# Reshaping a nanobody against a Deferrisoma camini tail protein

The target is a tail protein from Deferrisoma camini, possibly a single domain of it: MPDFKELGDITVQPGDLTVPYTFGLPACSSAIANDGSIPYGTTISSVVVTAEKADGTVATGLVASSSVASNVVTVNLTYPSTGDGTYHLEFVCTLNTGAKIEFDFNRVKVRDR

The starting nanobody, numbered sequentially along the chain: QVQLVESGGGSVQAGGSLRLSCVASGDIFSIRTMGWFRQAPGKEREGVAALNTRGGSTYYADSVKGRFTVSLDNAKNTVYLQMNSLKPEDTALYYCAATKLKLIGPILPELFSYWGQGTQVTVSA

Predicted complex (target, then binder):
């Protein structure tokens, strides 16, 4: 399960400036392929990060922007127009081979005060 | 380690149906995507259909969409490929495959870690 074990919860509050968060993806770490990692020598060409609320309803405005370099995704988060709640981030990564894989981070806590 | 064993291949007339089965055993709880590939003589191995084992997306090649259905029986750790309205061009060696990666859209052989031995499907005109 590629869910960023070392990160604690992310908290977003009203009035916060857009804040960058970095996510190390479990990719390109080994020539021995059985650990669920992306095949050795494969790079992540791009990422699309989207959000939804934990209950599956629409999320708007949480993800301001995203980028990837060297298997590290940077996501700029801001207070979403859909308000407080727990939000799930979905990372859709395109590999240099053209294949697409998904990773999730489900611990974004958006709170008013 | 994960072991995959296919069954259900055979010969059938065009327009007929077959159902392939793939039983998974071993360290199966780490598997996120299971699917079917096929390889006809002189051709590259191609992705046919796949599903995510814990819900999510399914994938079908355009050539089989509407005719083939992939499904999973979690209680039996078995993935199925129901093949209806079979055509001679469906003739191939069919492989079950599995990976720990959650894949989206078309599947590529290099992303799969575990493979079955293959089961032959032959469709006569």
């Amino acid at each position: 399960m590629p869910d960023f074990k070392e990160l604690g919860d992310i908290t977003v509050q009203p009035g916060d400036l857009t804040v960058p968060y970095t996510f190390g993806l479990p990719a390109c770490s080994s020539a021995i392929a059985n650990d669920g990692s992306i095949p050795y020598g494969t790079t992540i060409s791009s990422v699309v990060v989207t959000a939804e609320k934990a209950d599956g309803t629409v999320a708007t405005g949480l993800v301001a922007s995203s980028s990837v370099a060297s298997n590290v995704v940077t996501v700029n988060l801001t207070y979403p127009s859909t308000g407080d709640g727990t939000y799930h981030l979905e990372f859709v990564c395109t590999l240099n081979t053209g294949a697409k894989i998904e990773f999730d981070f489900n611990r974004v806590k958006v709170r008013d005060r | 380690q994960v072991q995959l064993v296919e069954s259900g291949g055979g010969s059938v007339q065009a327009g007929g149906s077959l159902r392939l089965s793939c039983v998974a055993s071993g360290d199966i709880f780490s598997i996120r995507t299971m699917g079917w590939f096929r390889q006809a003589p002189g051709k590259e191995r191609e992705g046919v259909a796949a599903l995510n084992t814990r819900g999510g997306s399914t994938y079908y090649a355009d050539s089989v969409k509407g005719r083939f259905t992939v499904s999973l029986d979690n209680a039996k750790n078995t993935v199925y490929l129901q093949m209806n309205s079979l055509k001679p061009e469906d003739t191939a060696l069919y492989y079950c495959a599995a990976t720990k990666l959650k894949l989206i859209g078309p599947i590529l052989p290099e992303l799969f870690s575990y493979w079955g031995q293959g089961t032959q499907v032959t469709v006569s005109a």

Every structure and binding outcome here is a computer prediction, not a measurement.

## L101W, L111N and S113G

What happens when three CDR3 residues change at once? Leu101 grazes the target's Gly36 to Ile38, Leu111 rests on its Pro39, and Ser113 brushes its Ala33 and Asn34.

Predicted affinity is lower, so the starting design remains the incumbent. Trp101 hydrogen-bonds to the target's Ser37 backbone and covers Ile38, Pro39 and Ile101, but Asn111 only skims the surface and Gly113 loses touch. Giving up a greasy contact at 111 may outweigh the ring's gains.

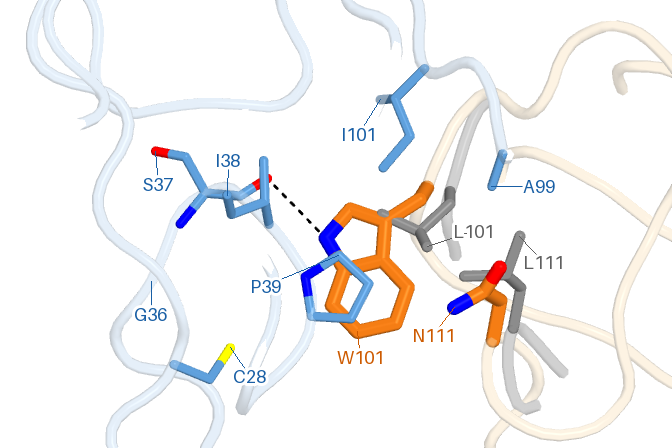
L101W and L111N near target Ser37, Ile38, Pro39 and Ile101, with old side chains gray, new ones orange and target residues blue. Each close-up shows one of several predicted models, with close polar atoms joined by dashes; a bond that most other predictions lack is treated as absent in the text.

## L103K and Y114I

Leu103 lies against the target's Ile101, while Tyr114 just reaches its Asn34. How do lysine and isoleucine compare?

Predicted affinity is far lower, and no reliable pose emerges. A charge beside the target's hydrophobic Ile101 is a plausible cause, though neither swap is tested alone.

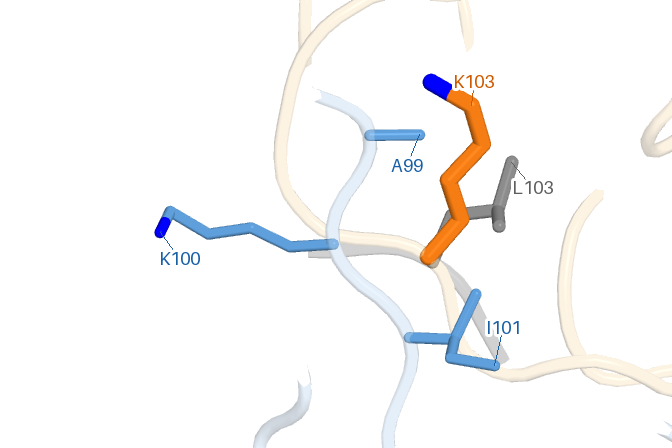
L103K beside target Ala99, Lys100 and Ile101.

## K102Y and I104F

What do aromatic rings do here? Lys102 pairs with the target's Glu102 through both a backbone hydrogen bond and a salt bridge. Ile104 contacts its Val92 and Glu102 and bonds backbone to backbone with its Lys100.

The design has much lower predicted affinity and no trustworthy placement. Tyrosine cannot make the salt bridge, and either ring might disturb the backbone pairing with the target's strand.

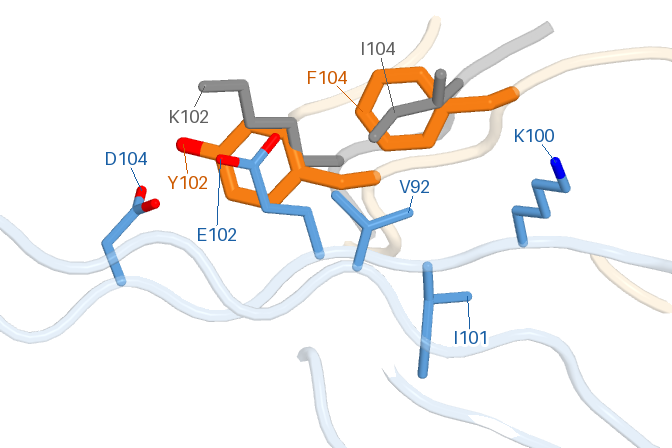
I104F and K102Y along target Val92, Lys100, Glu102 and Asp104.

## K102Y, L108I and E110Y

How does K102Y fare with different companions? Lys102 holds the target's Glu102, whereas Leu108 only brushes its Thr97 and Ala99, and Glu110 its Pro39 and Thr97.

Predicted affinity is again far lower, with the pose uncertain. The shared swap points toward the lost positive charge, without proving it responsible.

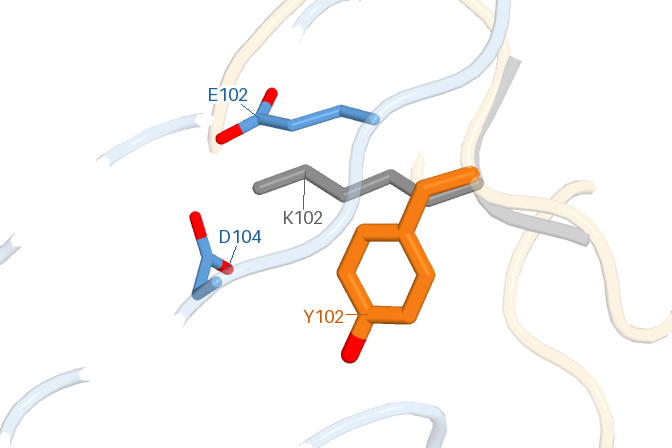
K102Y, laid onto the incumbent's pose, near target Glu102 and Asp104.

## L108A and Y114H

Leu108 sits at the fringe of the target's Thr97 and Ala99, and Tyr114 at the fringe of its Asn34. What do smaller side chains do?

Predicted affinity is higher, and both swaps enter the incumbent. Neither new residue holds a steady contact, although the binder's Phe112 gains a backbone hydrogen bond to the target's Asn34. The benefit may be indirect, through how CDR3 settles.

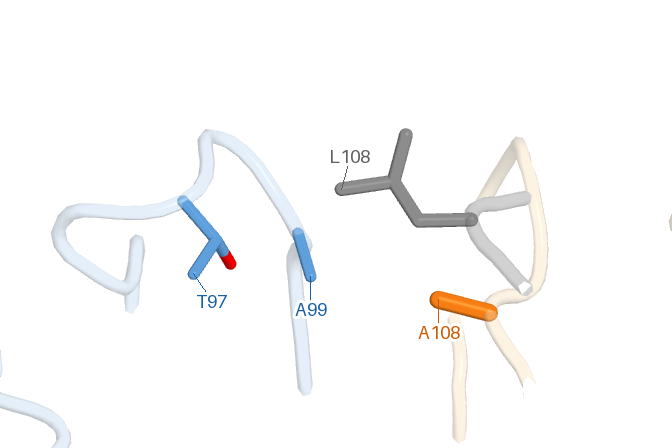
L108A near target Thr97 and Ala99.

## F29Y and I104W

Phe29, in CDR1, grazes the target's Met1, and Ile104 nestles among its Val92, Lys100 and Glu102. What follows from enlarging both?

Predicted affinity comes out far lower, and the complex cannot be placed with confidence. Tryptophan's bulk at a backbone pairing site seems a likelier cause than a peripheral hydroxyl.

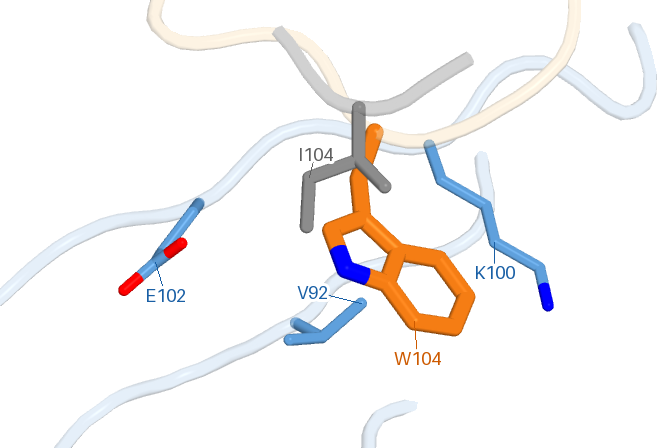
I104W among target Val92, Lys100 and Glu102.

## R32K and S113D

Arg32, in CDR1, forms a salt bridge with the target's Asp3 and a hydrogen bond to its Met1 backbone. Ser113 leans on its Asn34. How do lysine and aspartate serve instead?

This pair has higher predicted affinity and becomes the incumbent. Asp113 adds a hydrogen bond to the target's Asn34 backbone, while Lys32 merely brushes Pro2. The new bond may help, but contacts also vanish at binder positions 103, 111 and 112, so the gain has no clear explanation.

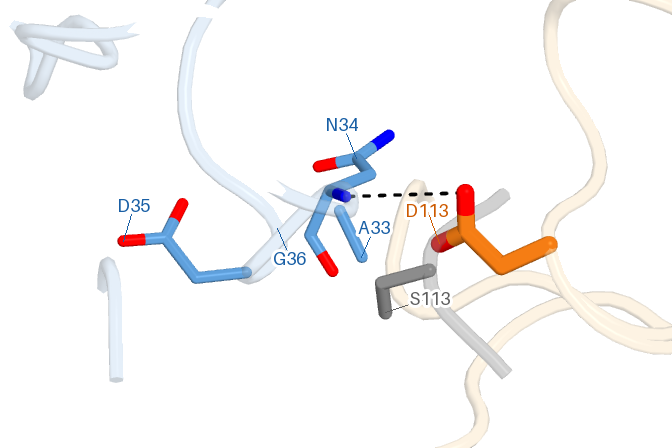
S113D beside target Ala33, Asn34, Asp35 and Gly36.

## L103Q, I104Y and D113S

In the incumbent, Leu103 lightly touches the target's Lys100 and Ile101, Ile104 meets its Lys100 and Glu102, and Asp113 bonds to its Asn34. What if all three change?

Predicted affinity is much lower. Gln103 stays marginal, Tyr104 keeps the backbone bond but trades the target's Glu102 for Val92, and Ser113 loses the hydrogen bond. A ring at 104 again accompanies a large drop, so it may suit this spot poorly.

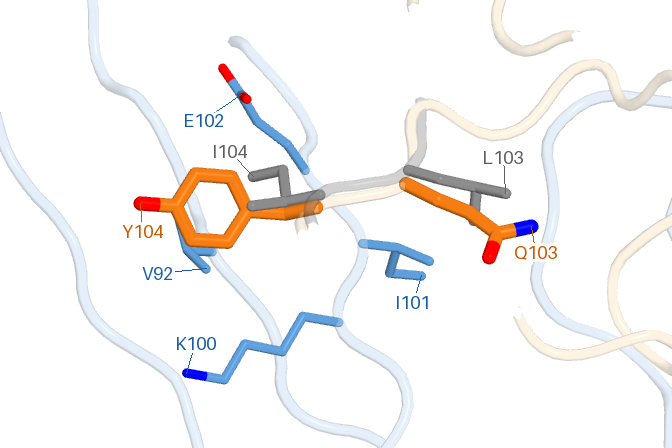
I104Y and L103Q by target Val92, Lys100, Ile101 and Glu102.

## L101I and D113E

What do two conservative swaps do? Leu101 contacts the target's Asn34, Gly36 and Ile101, and Asp113 bonds to its Asn34 backbone.

They leave predicted affinity far lower. Ile101 on the binder keeps the same partners, while the longer Glu113 loses the bond and scarcely reaches the target. These small changes do not account for so large a drop.

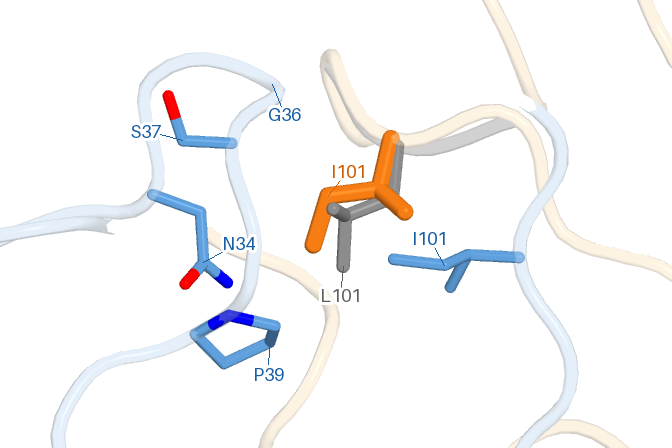
L101I near target Asn34, Gly36, Pro39 and Ile101.

## L101E and I104F

Leu101 spans the target's Asn34, Gly36 and Ile101, and Ile104 lies along its Lys100 and Glu102. How do an acid and a ring fit?

Predicted affinity is far lower, with no dependable binding geometry. Glutamate would bring charge to a partly hydrophobic patch, and Phe104 has featured in a large loss before. Either could be responsible.

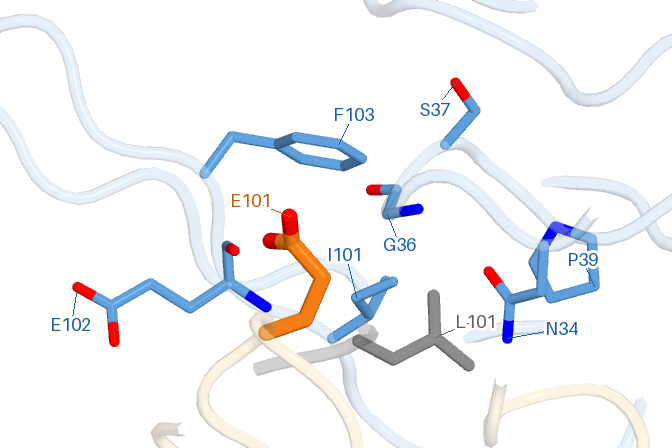
L101E near target Asn34, Gly36, Pro39 and Ile101.

## K102R and D113N

Lys102 now bridges to both Glu102 and Asp104 of the target, and Asp113 bonds to its Asn34. How do their close relatives behave?

The result is lower predicted affinity, and the pose shifts. Arg102 keeps the target's Glu102 but loses Asp104, while Asn113 bonds to the backbone of Asn34 and Asp35. Lysine may fit the two acids better than the broader arginine does.

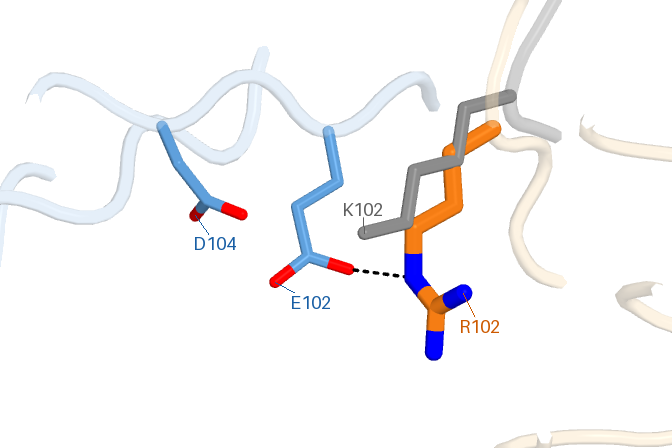
K102R facing target Glu102 and Asp104.

## L101Y and I104R

Leu101 rests on the target's Asn34, Gly36 and Ile101, and Ile104 on its Lys100 and Glu102. What do tyrosine and arginine offer?

Predicted affinity is higher, making this the incumbent. Tyr101 lies across the target's Ile38, Pro39 and Ile101, a hydrophobic surface suited to a ring. Arg104 keeps the backbone bond and forms salt bridges with its Glu90 and Glu102. The binder's Lys100 also gains a hydrogen bond to the target's Asn34, while Asp113 lets go. Either swap could supply the gain.

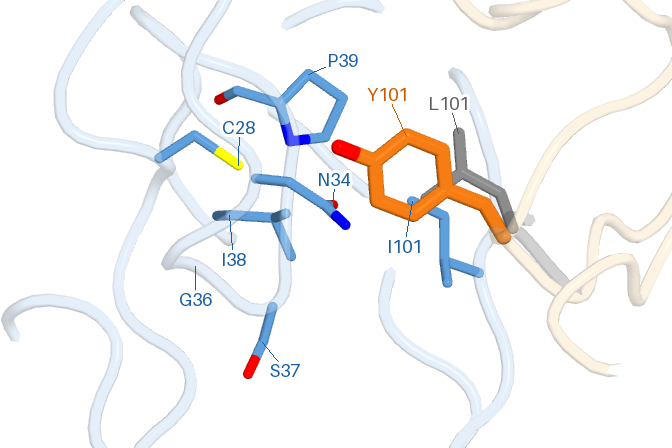
L101Y beside target Gly36, Ile38, Pro39 and Ile101.

## Y101M and R104Y

What if those two positions change again? Tyr101 covers the target's Ile38, Pro39 and Ile101, and Arg104 pairs with its Glu90 and Glu102.

Predicted affinity ends up far lower. Met101 trades the target's Ile38 for Gly36, and Tyr104 touches Val92 and Lys100 but has no charge for the acids. Poorer coverage at 101 and another ring at 104 may both contribute.

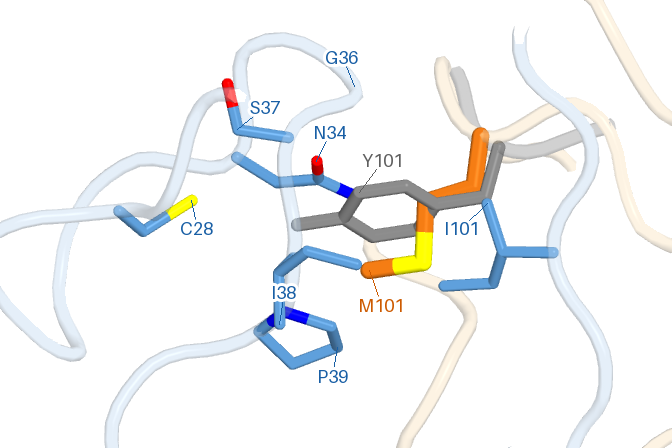
Y101M near target Gly36, Ile38, Pro39 and Ile101.

## K32P and Y101F

Lys32 has by now formed a salt bridge with the target's Asp3, and Tyr101 sits on its Ile38, Pro39 and Ile101. What do proline and phenylalanine change?

Much lower predicted affinity follows. Phe101 keeps the same partners, but Pro32 makes no lasting contact, and the binder's Lys102 loses its salt bridge to the target's Glu102. Proline may distort CDR1, though a role for the tyrosine hydroxyl cannot be excluded.

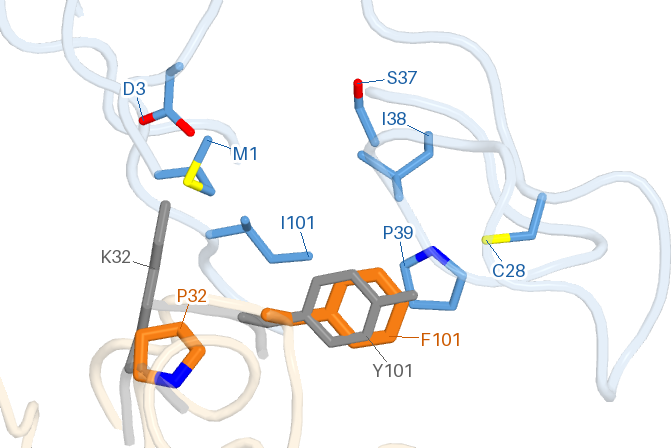
Y101F and K32P with target Asp3, Ile38, Pro39 and Ile101.

## Y101P and L111F

Tyr101 occupies the target's patch around Pro39, and Leu111 touches its Ala99. What comes of proline at one and a ring at the other?

Predicted affinity is far lower, and the pose is unresolved. Proline removes the broad aromatic surface and constrains the backbone next to the strand pairing, which probably matters. The effect of Phe111 cannot be separated out.

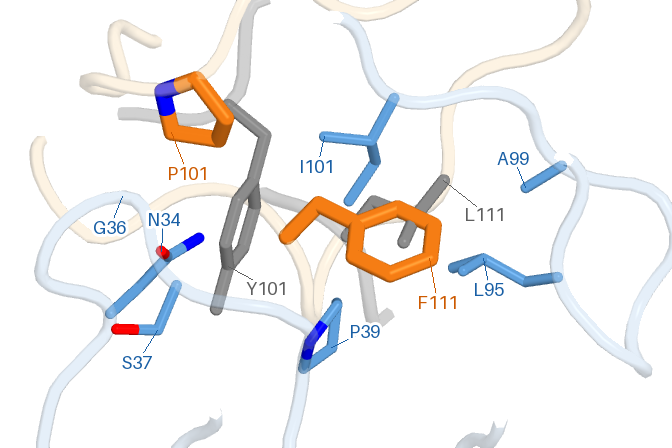
Y101P and L111F near target Pro39, Leu95, Ala99 and Ile101.

## R104I, L111Y and F112Y

Arg104 bridges to the target's Glu90 and Glu102, Leu111 meets its Ala99, and Phe112 has no stable contact. How does this trio of swaps fare?

Predicted affinity is about the same, and the incumbent stays. Ile104 replaces the salt bridges with packing on the target's Val92, Lys100 and Glu102. Tyr111 covers its Pro39 and Ala99 and hydrogen-bonds to Thr97, while Tyr112 stays clear. Gains and losses may cancel.

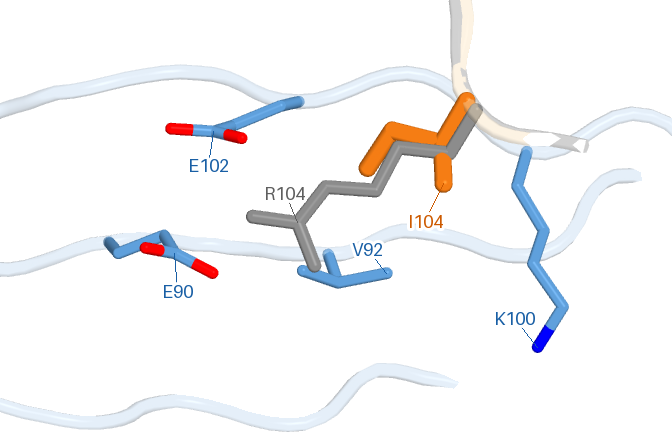
R104I among target Glu90, Val92, Lys100 and Glu102.

## K102V and L111S

Lys102 engages the target's Glu102 and Asp104, and Leu111 lies on its Ala99. What happens with shorter side chains?

The pair gives far lower predicted affinity and no credible pose. Valine cannot pair with the acids, and serine offers little hydrophobic surface. The loss fits a preference for lysine at 102, though both swaps may hurt.

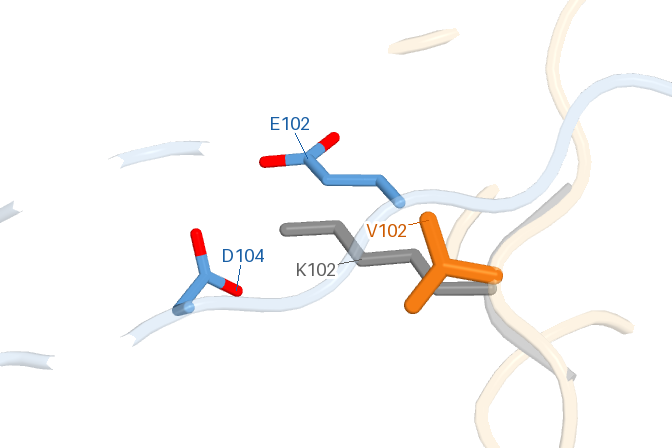
K102V, laid onto the incumbent's pose, near target Glu102 and Asp104.

## R104I, L111Y and D113S

How do R104I and L111Y fare alongside D113S? Arg104 holds the target's Glu90 and Glu102, Leu111 touches its Ala99, and Asp113 has no steady partner.

Predicted affinity is higher, and all three swaps carry forward. Ile104 fits against the target's Val92 and Glu102, and Tyr111 again combines packing on Pro39 and Ala99 with a bond to Thr97. This design differs from the earlier one with those two swaps only at 112 and 113. Neither position steadily touches the target, so contacts do not explain the different outcome.

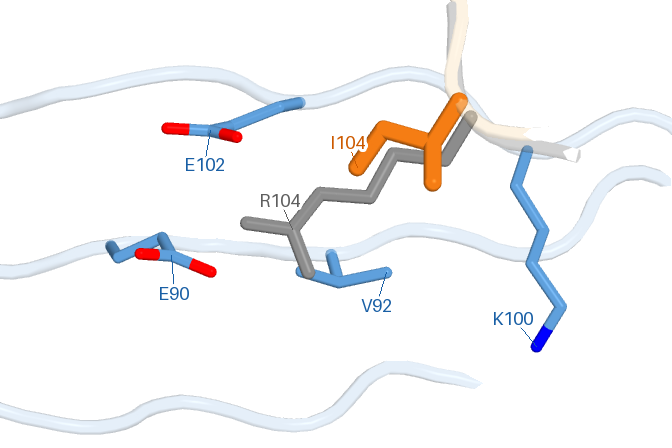
R104I beside target Glu90, Val92, Lys100 and Glu102.

## L103F and Y111L

Leu103 contacts the target's Ile101, and Tyr111 its Pro39, Ala99 and Thr97. What if ring and leucine trade places?

Predicted affinity is far lower. Phe103 leaves the target's Ile101 and only skims Lys100. Leu111 touches Ala99 and Ile101 but loses Pro39 and Thr97, although the binder's Glu110 picks up a bond to Thr97. Earlier incumbents tolerated Leu111, which casts some suspicion on Phe103.

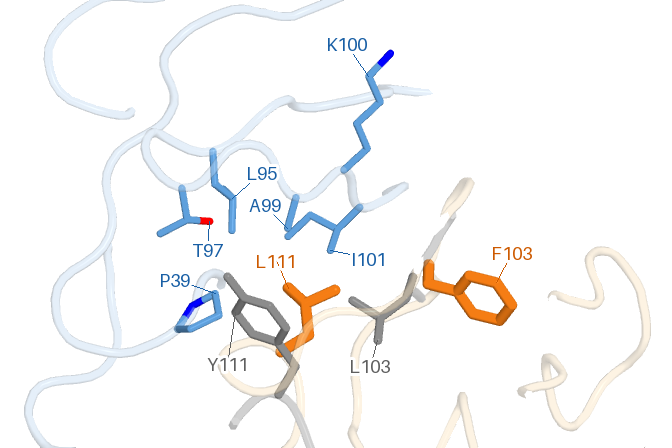
Y111L and L103F near target Pro39, Thr97, Ala99, Lys100 and Ile101.

## What this target wants from a binder

The best design differs from the start by R32K, L101Y, L108A, L111Y and Y114H. It has far higher predicted affinity and a confidently modelled interface.

Its sequence: QVQLVESGGGSVQAGGSLRLSCVASGDIFSIKTMGWFRQAPGKEREGVAALNTRGGSTYYADSVKGRFTVSLDNAKNTVYLQMNSLKPEDTALYYCAATKYKLIGPIAPEYFSHWGQGTQVTVSA

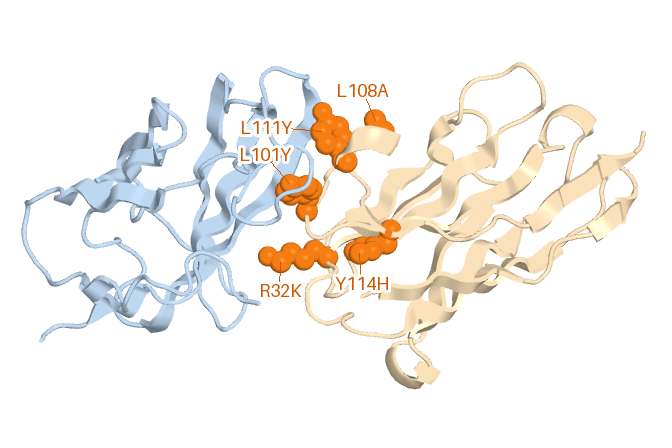
The whole final complex, with the target pale blue, the binder pale orange and side chains that differ from the start as orange spheres.

The predictions favor a CDR3 that runs along the target's strand, with binder positions 102 and 104 bonding backbone to backbone with the target's Glu102 and Lys100. On that stretch they favor lysine at 102 for the target's Glu102 and Asp104, leucine at 103 for its Ile101, and isoleucine at 104 for its Val92. Arginine is also accommodated at 104, reaching nearby acids.

Around the target's Pro39, they favor tyrosines: one at 101 to cover the hydrophobic patch, and one at 111 whose hydroxyl can reach Thr97. The binder's Lys100, never varied, hydrogen-bonds to the target's Asn34 and Gly36, and its Lys32 pairs with the target's Asp3.

The predictions disfavor aromatic rings at 104, replacing Lys102 or Leu103, proline at 32 or 101, an acid at 101, and small polar residues at 111. Every swap came with others, so these preferences are patterns across designs rather than isolated effects.